Student: A tyrosine in one loop of this target offers both an aromatic ring and hydrogen-bonding groups. The protein is [ribosomal protein bS18]-alanine N-acetyltransferase from Gammaproteobacteria, and the design is a 94-residue minibinder.

Target sequence: MQIGLLSFSHLPQVMDIENEAYPWPWTEGMFADSIRSGHLCYLASDGDRALGYIVAYVAAGECHILNVCVDPAEQGNGLGRKLLRYALGVALDLGANEAFLEVRVSNDAAINLYEATGFEVVGVRPRYYPADDGREDALVYRLELSTINR

Starting binder: ETRAERTGRRLRIEVFALIAYAQYVDDDDEEADEDMGELLRTLTPDELEQFVGKLIAHARELPRFPLVQQGRRRLIRVLERQGHHDLAEAVRAV

Structure prediction before any mutation:
């Protein structure tokens, strides 16, 4: 397993994973926008097979995690943690002081990952995400990057 | 943690939320404009300048990022509606 740059050539596999993982997936255009913007876009792979990815950006001393996803078939193997720590390390090297992200309140696995990484809840956005029966709240998480172990 | 540090972190969280929310609302979403308007009315003049300055920093560093540009356009509309024309022009000039 290796982590490297997520590029346009990876998008077919990324879209297969994204569409399987989420009922409201990112579009291919949103991934392409992030790649064109020079965001922190990384892929975890085994040979030619994509296993997961992360998209984040750094601006104004802040890292914003926009998407982190592991192929459902590969979950439980610590790949989400590796992707997240990889991107946060790059963000720290680029001068970011803190990281922010949002997560569905029902996404226990992602919440556990973020809290184990050192993120703390700093807010709630009521009725933020689309959902089948209305809308779902988001938790807003923050990490001070000086606290991560490199 | 001092009061100034808590205020600064709150404002960074609000700028992050403004940008991230663009994933889930249309550019012309009136409820999103109203929510921002309510937020801005709670800010002192100094806090408002800080909030605007943080959004400008993101827009300068990520000029082609659609989420940032939607956040920028929403901020301009709300500032204009509230009579903050100099600040709206500063955001527009980015």
């Amino acid at each position: 397993m290796q982590i490297g740059l997520l590029s346009f050539s990876h998008l077919p596999q990324v879209m297969d994973i994204e569409n399987e993982a989420y009922p409201w997936p990112w579009t291919e255009g949103m991934f392409a926008d992030s790649i064109r913007s020079g965001h922190l876009c990384y892929l975890a792979s085994d040979g030619d097979r994509a296993l997961g990815y992360i998209v984040a950006y750094v601006a104004a001393g802040e890292c914003h995690i926009l998407n982190v996803c592991v192929d459902p078939a590969e979950q439980g193997n610590g790949l989400g943690r590796k992707l997240l720590r990889y991107a946060l390390g790059v963000a720290l090297d680029l001068g970011a002081n803190e990281a922010f992200l949002e997560v569905r309140v029902s996404n226990d696995a992602a919440i556990n990952l973020y809290e184990a990484t050192g993120f703390e809840v700093v807010g709630v956005r009521p009725r933020y995400y689309p959902a089948d029966d209305g809308r779902e709240d988001a938790l807003v998480y923050r990490l001070e990057l000086s606290t991560i172990n490199r | 943690e001092t009061r100034a540090e808590r205020t600064g972190r709150r404002l960074r969280i609000e700028v992050f939320a403004l940008i991230a929310y663009a994933q889930y609302v249309d550019d012309d979403d009136e409820e999103a404009d109203e929510d921002m308007g309510e937020l801005l009315r709670t800010l002192t003049p100094d806090e408002l300048e800080q909030f605007v300055g943080k959004l400008i920093a993101h827009a300068r560093e990520l000029p082609r990022f659609p989420l940032v540009q939607q956040g920028r356009r929403r901020l301009i509309r709300v500032l204009e509606r509230q009579g903050h024309h100099d600040l709206a022009e500063a955001v527009r000039a980015v």

How do they meet?

Tutor: That tyrosine is target Y128. Binder helix 1 runs past it and across the strands bearing target F100 and V122, while helix 3 and the following loop lie against target Y57 and A59. All structures and binding changes here are computed, with no measurement to confirm them.

Student: Each variant is compared with the incumbent, the best design so far. What do the binder substitutions R9Y and R12K do?

Tutor: Predicted affinity stays about level, so the start remains the incumbent. In helix 1, Y9 replaces a like-charge encounter with target R142 by a hydrogen bond, and K12 preserves the salt bridge to target E98. Binder A20 and Y21, however, lose their backbone hydrogen bonds to target Y128, so gains and losses may cancel.

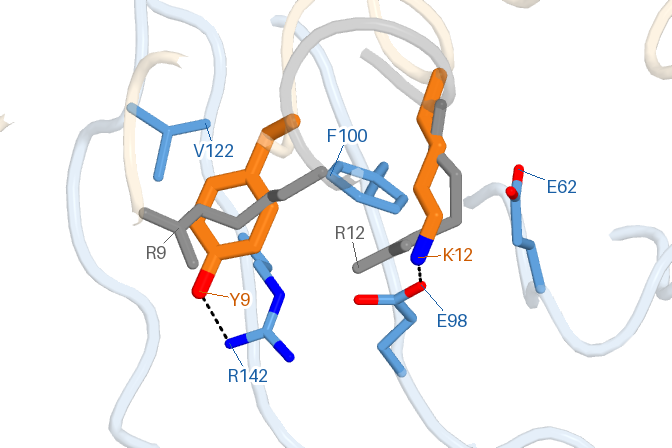
Binder R9Y and R12K near target E62, E98, F100, V122 and R142, with old side chains gray, new ones orange and target residues blue. These views use one predicted model apiece and draw its polar contacts as dashes; the text follows the consensus of the predictions, so the two can differ.

Student: What about E61S, in helix 3?

Tutor: It is predicted to impair binding. Binder E61 rests against target A59 and hydrogen-bonds to the backbone of target A60. Serine may be too short to do the same, though the variant's placement is too uncertain to show this.

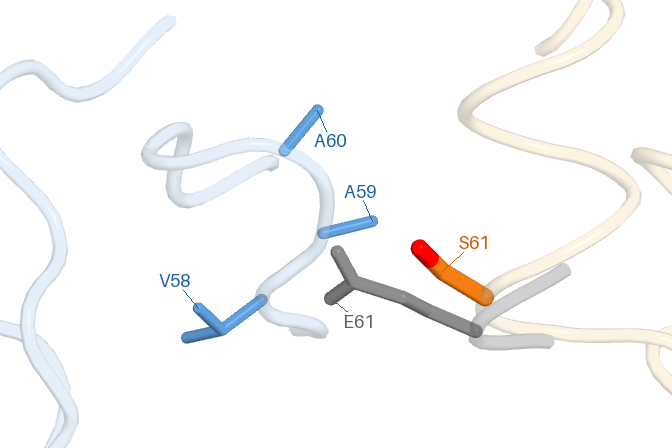
Binder E61S beside target V58, A59 and A60.

Student: And I13T with Y21Q?

Tutor: Predicted binding is essentially unchanged, and neither is kept. In helix 1, I13 touches target F100 and V122, whereas T13 touches V122 and V140. Binder Q21 still lies against target Y128 but lacks the backbone hydrogen bond. A new salt bridge from binder E31 to target R127 may compensate.

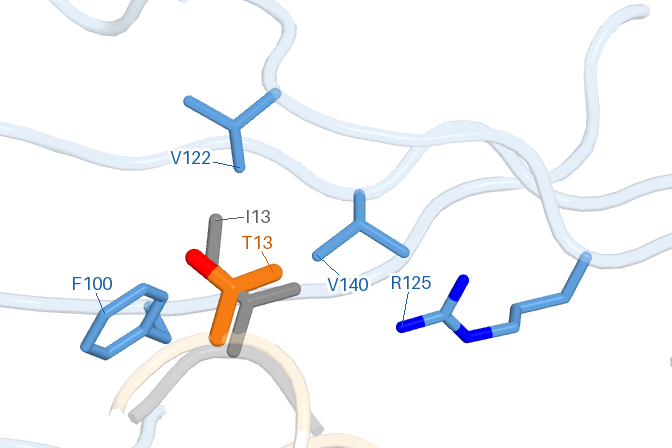
Binder I13T among target F100, V122, R125 and V140.

Student: How does F16S with A20W fare?

Tutor: Predicted affinity falls sharply. Binder F16 normally nestles among target H64, F100, L101, E102 and V140, and A20 sits close to target Y128. No reliable complex emerges for the variant. Serine plausibly leaves a cavity and tryptophan may crowd its neighbours, but their effects cannot be separated.

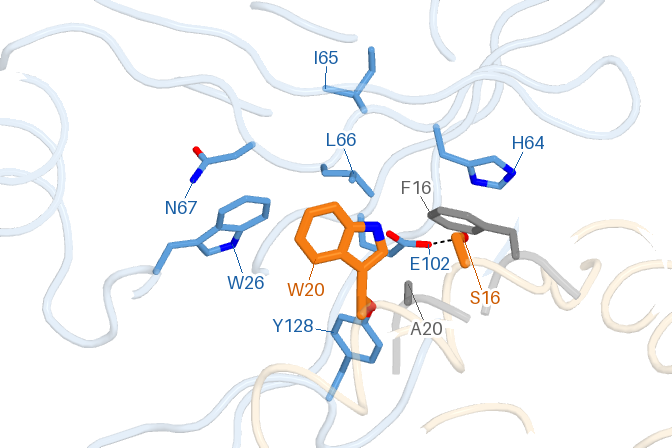
Binder F16S and A20W with target residues including W26, H64, L66, E102 and Y128.

Student: What happens with R9S and F65M?

Tutor: This variant is far less likely to bind, by the model. Binder R9 originally touches target R142, while F65, in the loop after helix 3, leans on target H39, Y57 and L66. The new side chains cannot be placed with confidence, so contacts do not settle the cause.

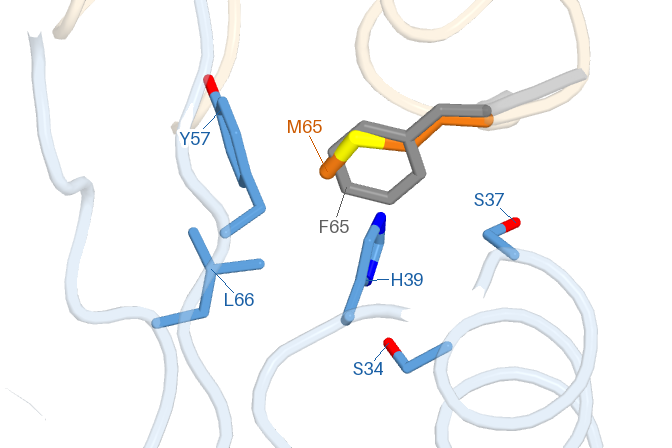
Binder F65M near target S34, S37, H39, Y57 and L66.

Student: And R12Y together with E61I?

Tutor: The pair is predicted to impair binding severely. Tyrosine cannot reproduce the salt bridge from binder R12 to target E98, and isoleucine's side chain cannot hydrogen-bond to the backbone of target A60. Either loss could matter, but that is chemical inference, since the bound arrangement is unresolved.

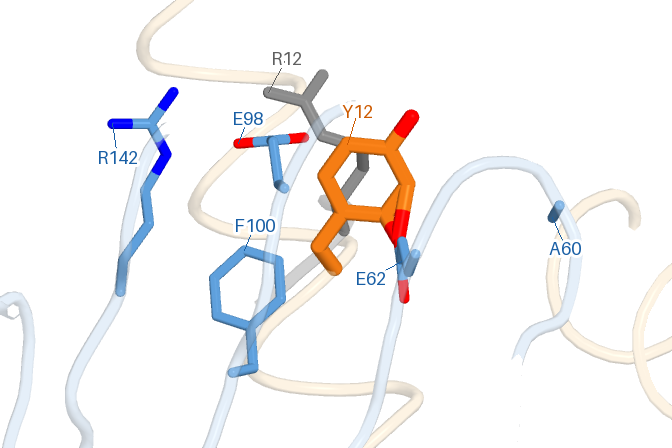
Binder R12Y near target A60, E62, E98, F100 and R142.

Student: What comes of E14W and A20M, both in helix 1?

Tutor: Predicted affinity falls. Binder E14 forms a salt bridge with target R125, which W14 only grazes. M20 reaches target L66, but the backbone hydrogen bond to target Y128 is gone, and binder R12 no longer packs against target E98 and F100. The added bulk may shift the helix.

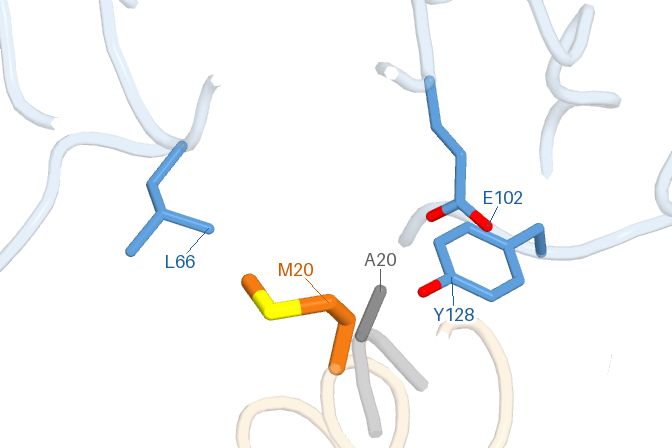
Binder A20M beside target L66, E102 and Y128.

Student: Suppose R12Y comes with L62A?

Tutor: That variant is less likely to bind, by the model. Binder Y12 retains contact with target E62 but gives up E98 and F100. In the binder loop, A62 keeps target Y57 and loses A59. Binder H58 gains a hydrogen bond to target Y57, apparently too little to offset the thinner packing and missing salt bridge.

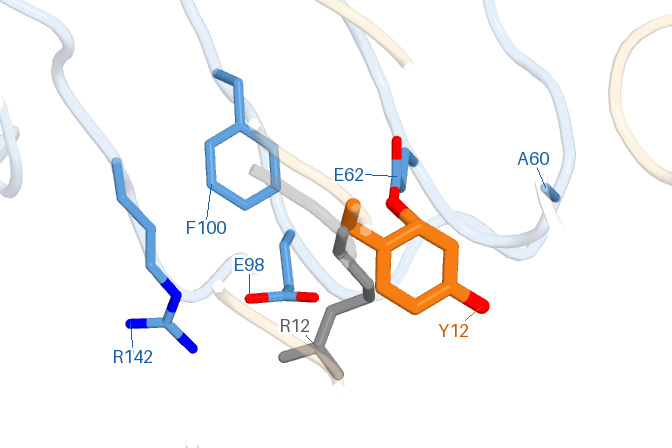
Binder R12Y with target A60, E62, E98, F100 and R142.

Student: What about A20S with H58F?

Tutor: Predicted affinity rises greatly, and this becomes the incumbent. Binder S20 keeps the backbone hydrogen bond to target Y128, and its small hydroxyl adds bonds to target E102 and Y128. In helix 3, F58 retains histidine's contacts with target Y57, A59 and A60 and extends to E62 and H64, suggesting that a nonpolar ring covers this surface more fully. Either substitution, or both, could be responsible.

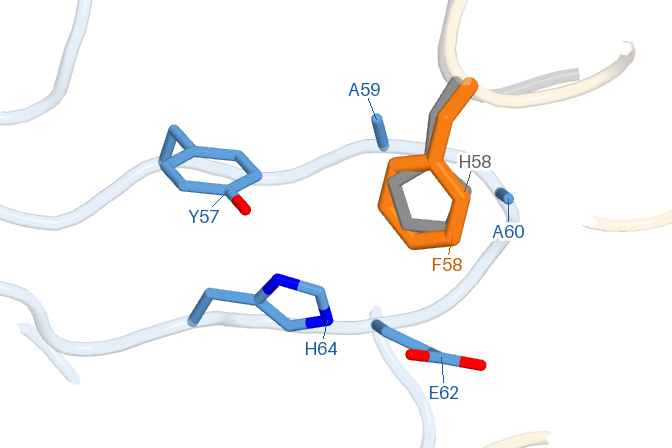
Binder H58F against target Y57, A59, A60, E62 and H64.

Student: On that background, what do R3E and F65N do?

Tutor: They are predicted to improve binding, and both are carried forward. Binder position 3, in helix 1, has no lasting target contact before or after. N65 trades the ring's packing against target H39 and Y57 for a hydrogen bond to H39, and the backbone of binder R64 gains one to target S37. Polar contacts may suit this patch, though the charge reversal at position 3 could also contribute.

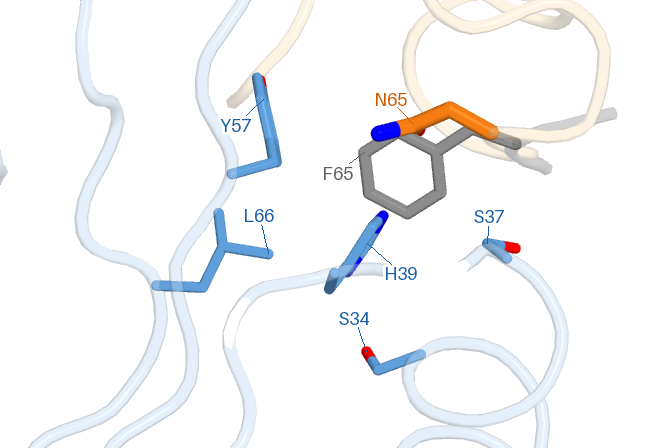
Binder F65N near target S34, S37, H39, Y57 and L66.

Student: How about I13G with F58Y?

Tutor: Predicted affinity falls, so the incumbent stands. Binder G13 gives up most of isoleucine's contact with target F100 and V122. Y58 keeps the ring's packing and adds hydrogen bonds to target E62 and H64, yet binder S20 loses its side-chain bonds to target E102 and Y128. New bonds in one place may cost others elsewhere.

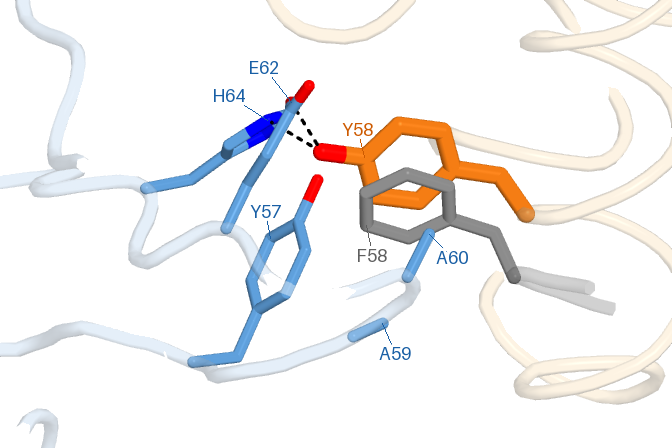
Binder F58Y against target Y57, A59, A60, E62 and H64.

Student: And K54L with F58H, both in helix 3?

Tutor: By the model, the design is much less likely to bind. Binder K54 makes a salt bridge to target E62 and a hydrogen bond to the backbone of target A60, whereas L54 merely brushes E62. H58 hydrogen-bonds to target E62 but stops packing against it and H64. Both changes plausibly loosen this helix's hold.

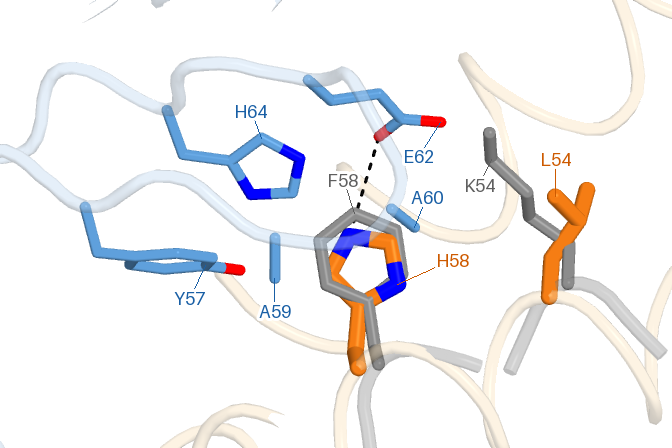
Binder K54L and F58H near target Y57, A59, A60, E62 and H64.

Student: What follows from A17E and N65T?

Tutor: A steep fall in predicted affinity. Binder A17, in helix 1, sits against target R125, and N65 hydrogen-bonds to target H39. Glutamate near arginine sounds attractive, but it may not fit, and threonine may not reach the histidine. Without a trustworthy structure for the variant, both ideas remain guesses.

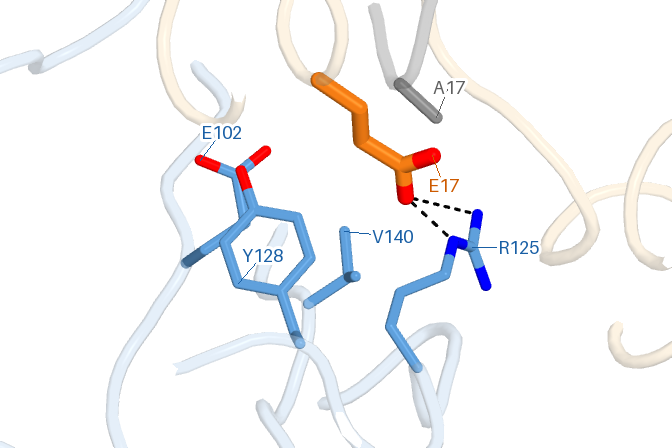
Binder A17E among target E102, R125, Y128 and V140.

Student: What do F58D and L62E do?

Tutor: They are predicted to impair binding heavily. Binder D58 scarcely reaches target A59 and A60, abandoning the ring's broad contact. The glutamate at binder position 62 keeps target Y57 and hydrogen-bonds to H39, but loses A59. Two carboxylates are probably costly on a partly nonpolar surface that already carries the target's own E62.

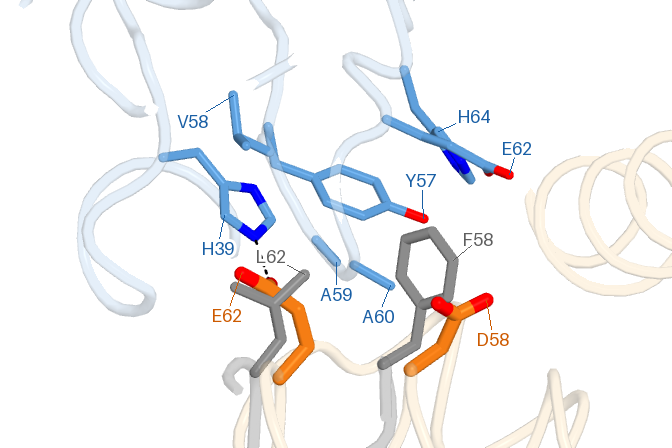
Binder F58D and L62E with target residues including H39, Y57, A59, A60 and E62.

Student: And E14G with E61V?

Tutor: Predicted affinity drops a long way. These remove the carboxylates that bind target R125 and the backbone of target A60, respectively, and glycine may also destabilize helix 1. The model finds no dependable docking for the variant, and the blame cannot be divided.

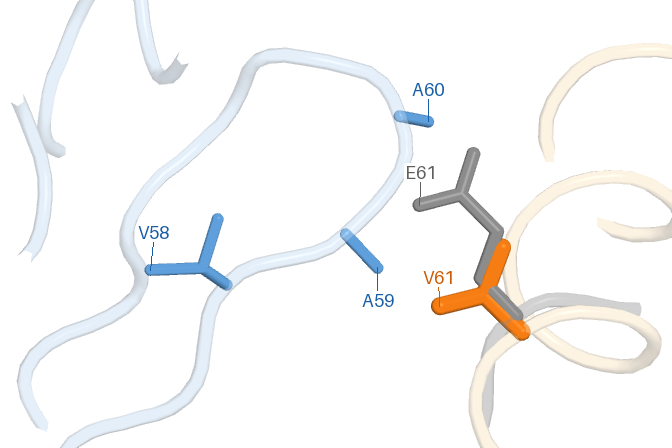
Binder E61V beside target V58, A59 and A60.

Student: What does I13G do alone?

Tutor: The design is more likely to bind, by the model, and becomes the incumbent. Where isoleucine packs against target F100 and V122, glycine only skims F100 and V140. Binder A17 gains a backbone hydrogen bond to target Y128 and Q23 settles against target W26, while some contacts go, including the bond from binder R64 to target S37. Perhaps removing bulk lets helix 1 seat differently, though the contacts do not fully explain the gain. The result also points to F58Y as the liability in the earlier pairing.

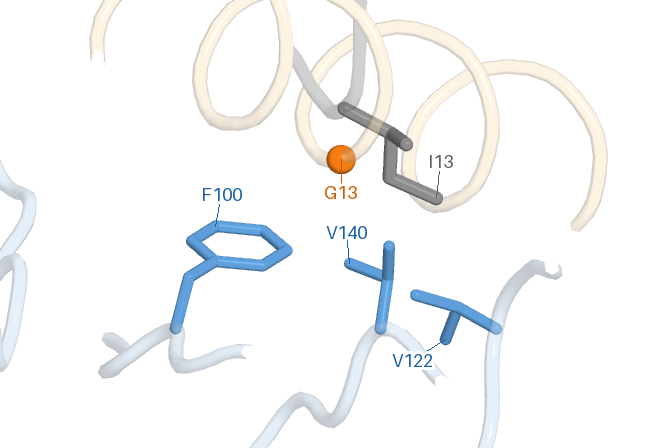
Binder I13G near target F100, V122 and V140.

Student: What about L67F, in helix 4?

Tutor: Predicted affinity hardly moves, so leucine stays. Binder L67 touches target L66, and phenylalanine adds target W26 and M30. The contacts do not reveal why the wider packing brings no advantage.

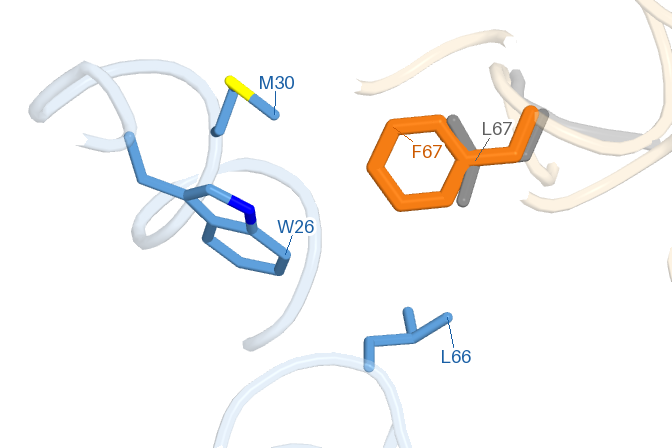
Binder L67F near target W26, M30 and L66.

Student: And I19M with E61F?

Tutor: That variant is far less likely to bind, by the model. In helix 1, either residue at position 19 makes only glancing contact with target Y57 and H64. Binder F61 still lies against target A59 and A60 but cannot make glutamate's hydrogen bond to the A60 backbone. Losing that bond would fit every substitution at position 61, although only E61S tests the position alone.

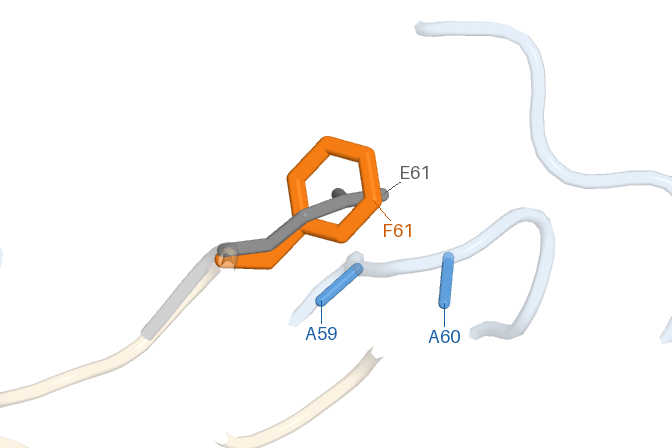
Binder E61F beside target A59 and A60.

Student: Which design comes out best overall?

Tutor: The one carrying R3E, I13G, A20S, H58F and F65N, which is predicted to bind far better than the start.

Its sequence: ETEAERTGRRLRGEVFALISYAQYVDDDDEEADEDMGELLRTLTPDELEQFVGKLIAFARELPRNPLVQQGRRRLIRVLERQGHHDLAEAVRAV

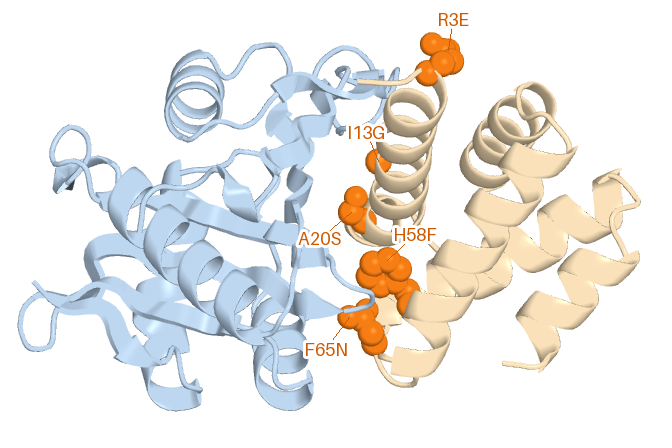
The whole final complex, with the target pale blue, the binder pale orange and side chains that differ from the start as orange spheres.

Student: So what does this target want from a binder?

Tutor: Along helix 1, the predictions favor an aromatic F16 against the strands around target F100, with R12 and E14 pairing with target E98 and R125. They favor small residues nearby: glycine at 13, alanine at 17 and serine at 20, whose hydroxyl reaches target E102 and Y128. Binder Y21 and Y24 cover the target's Y128 loop, though Y24 is never varied.

In helix 3 and its loop, they favor nonpolar F58 and L62 over target Y57 and A59, surrounded by polar partners: K54 for target E62, E61 for the backbone of target A60, and N65 for target H39.

The predictions argue against replacing binder E61, removing the salt bridges, shrinking F16, putting large side chains at 17 or 20, or making position 58 more polar. Most of these preferences rest on paired substitutions, so the clearest are glycine at 13, glutamate at 61, and phenylalanine over tyrosine at 58.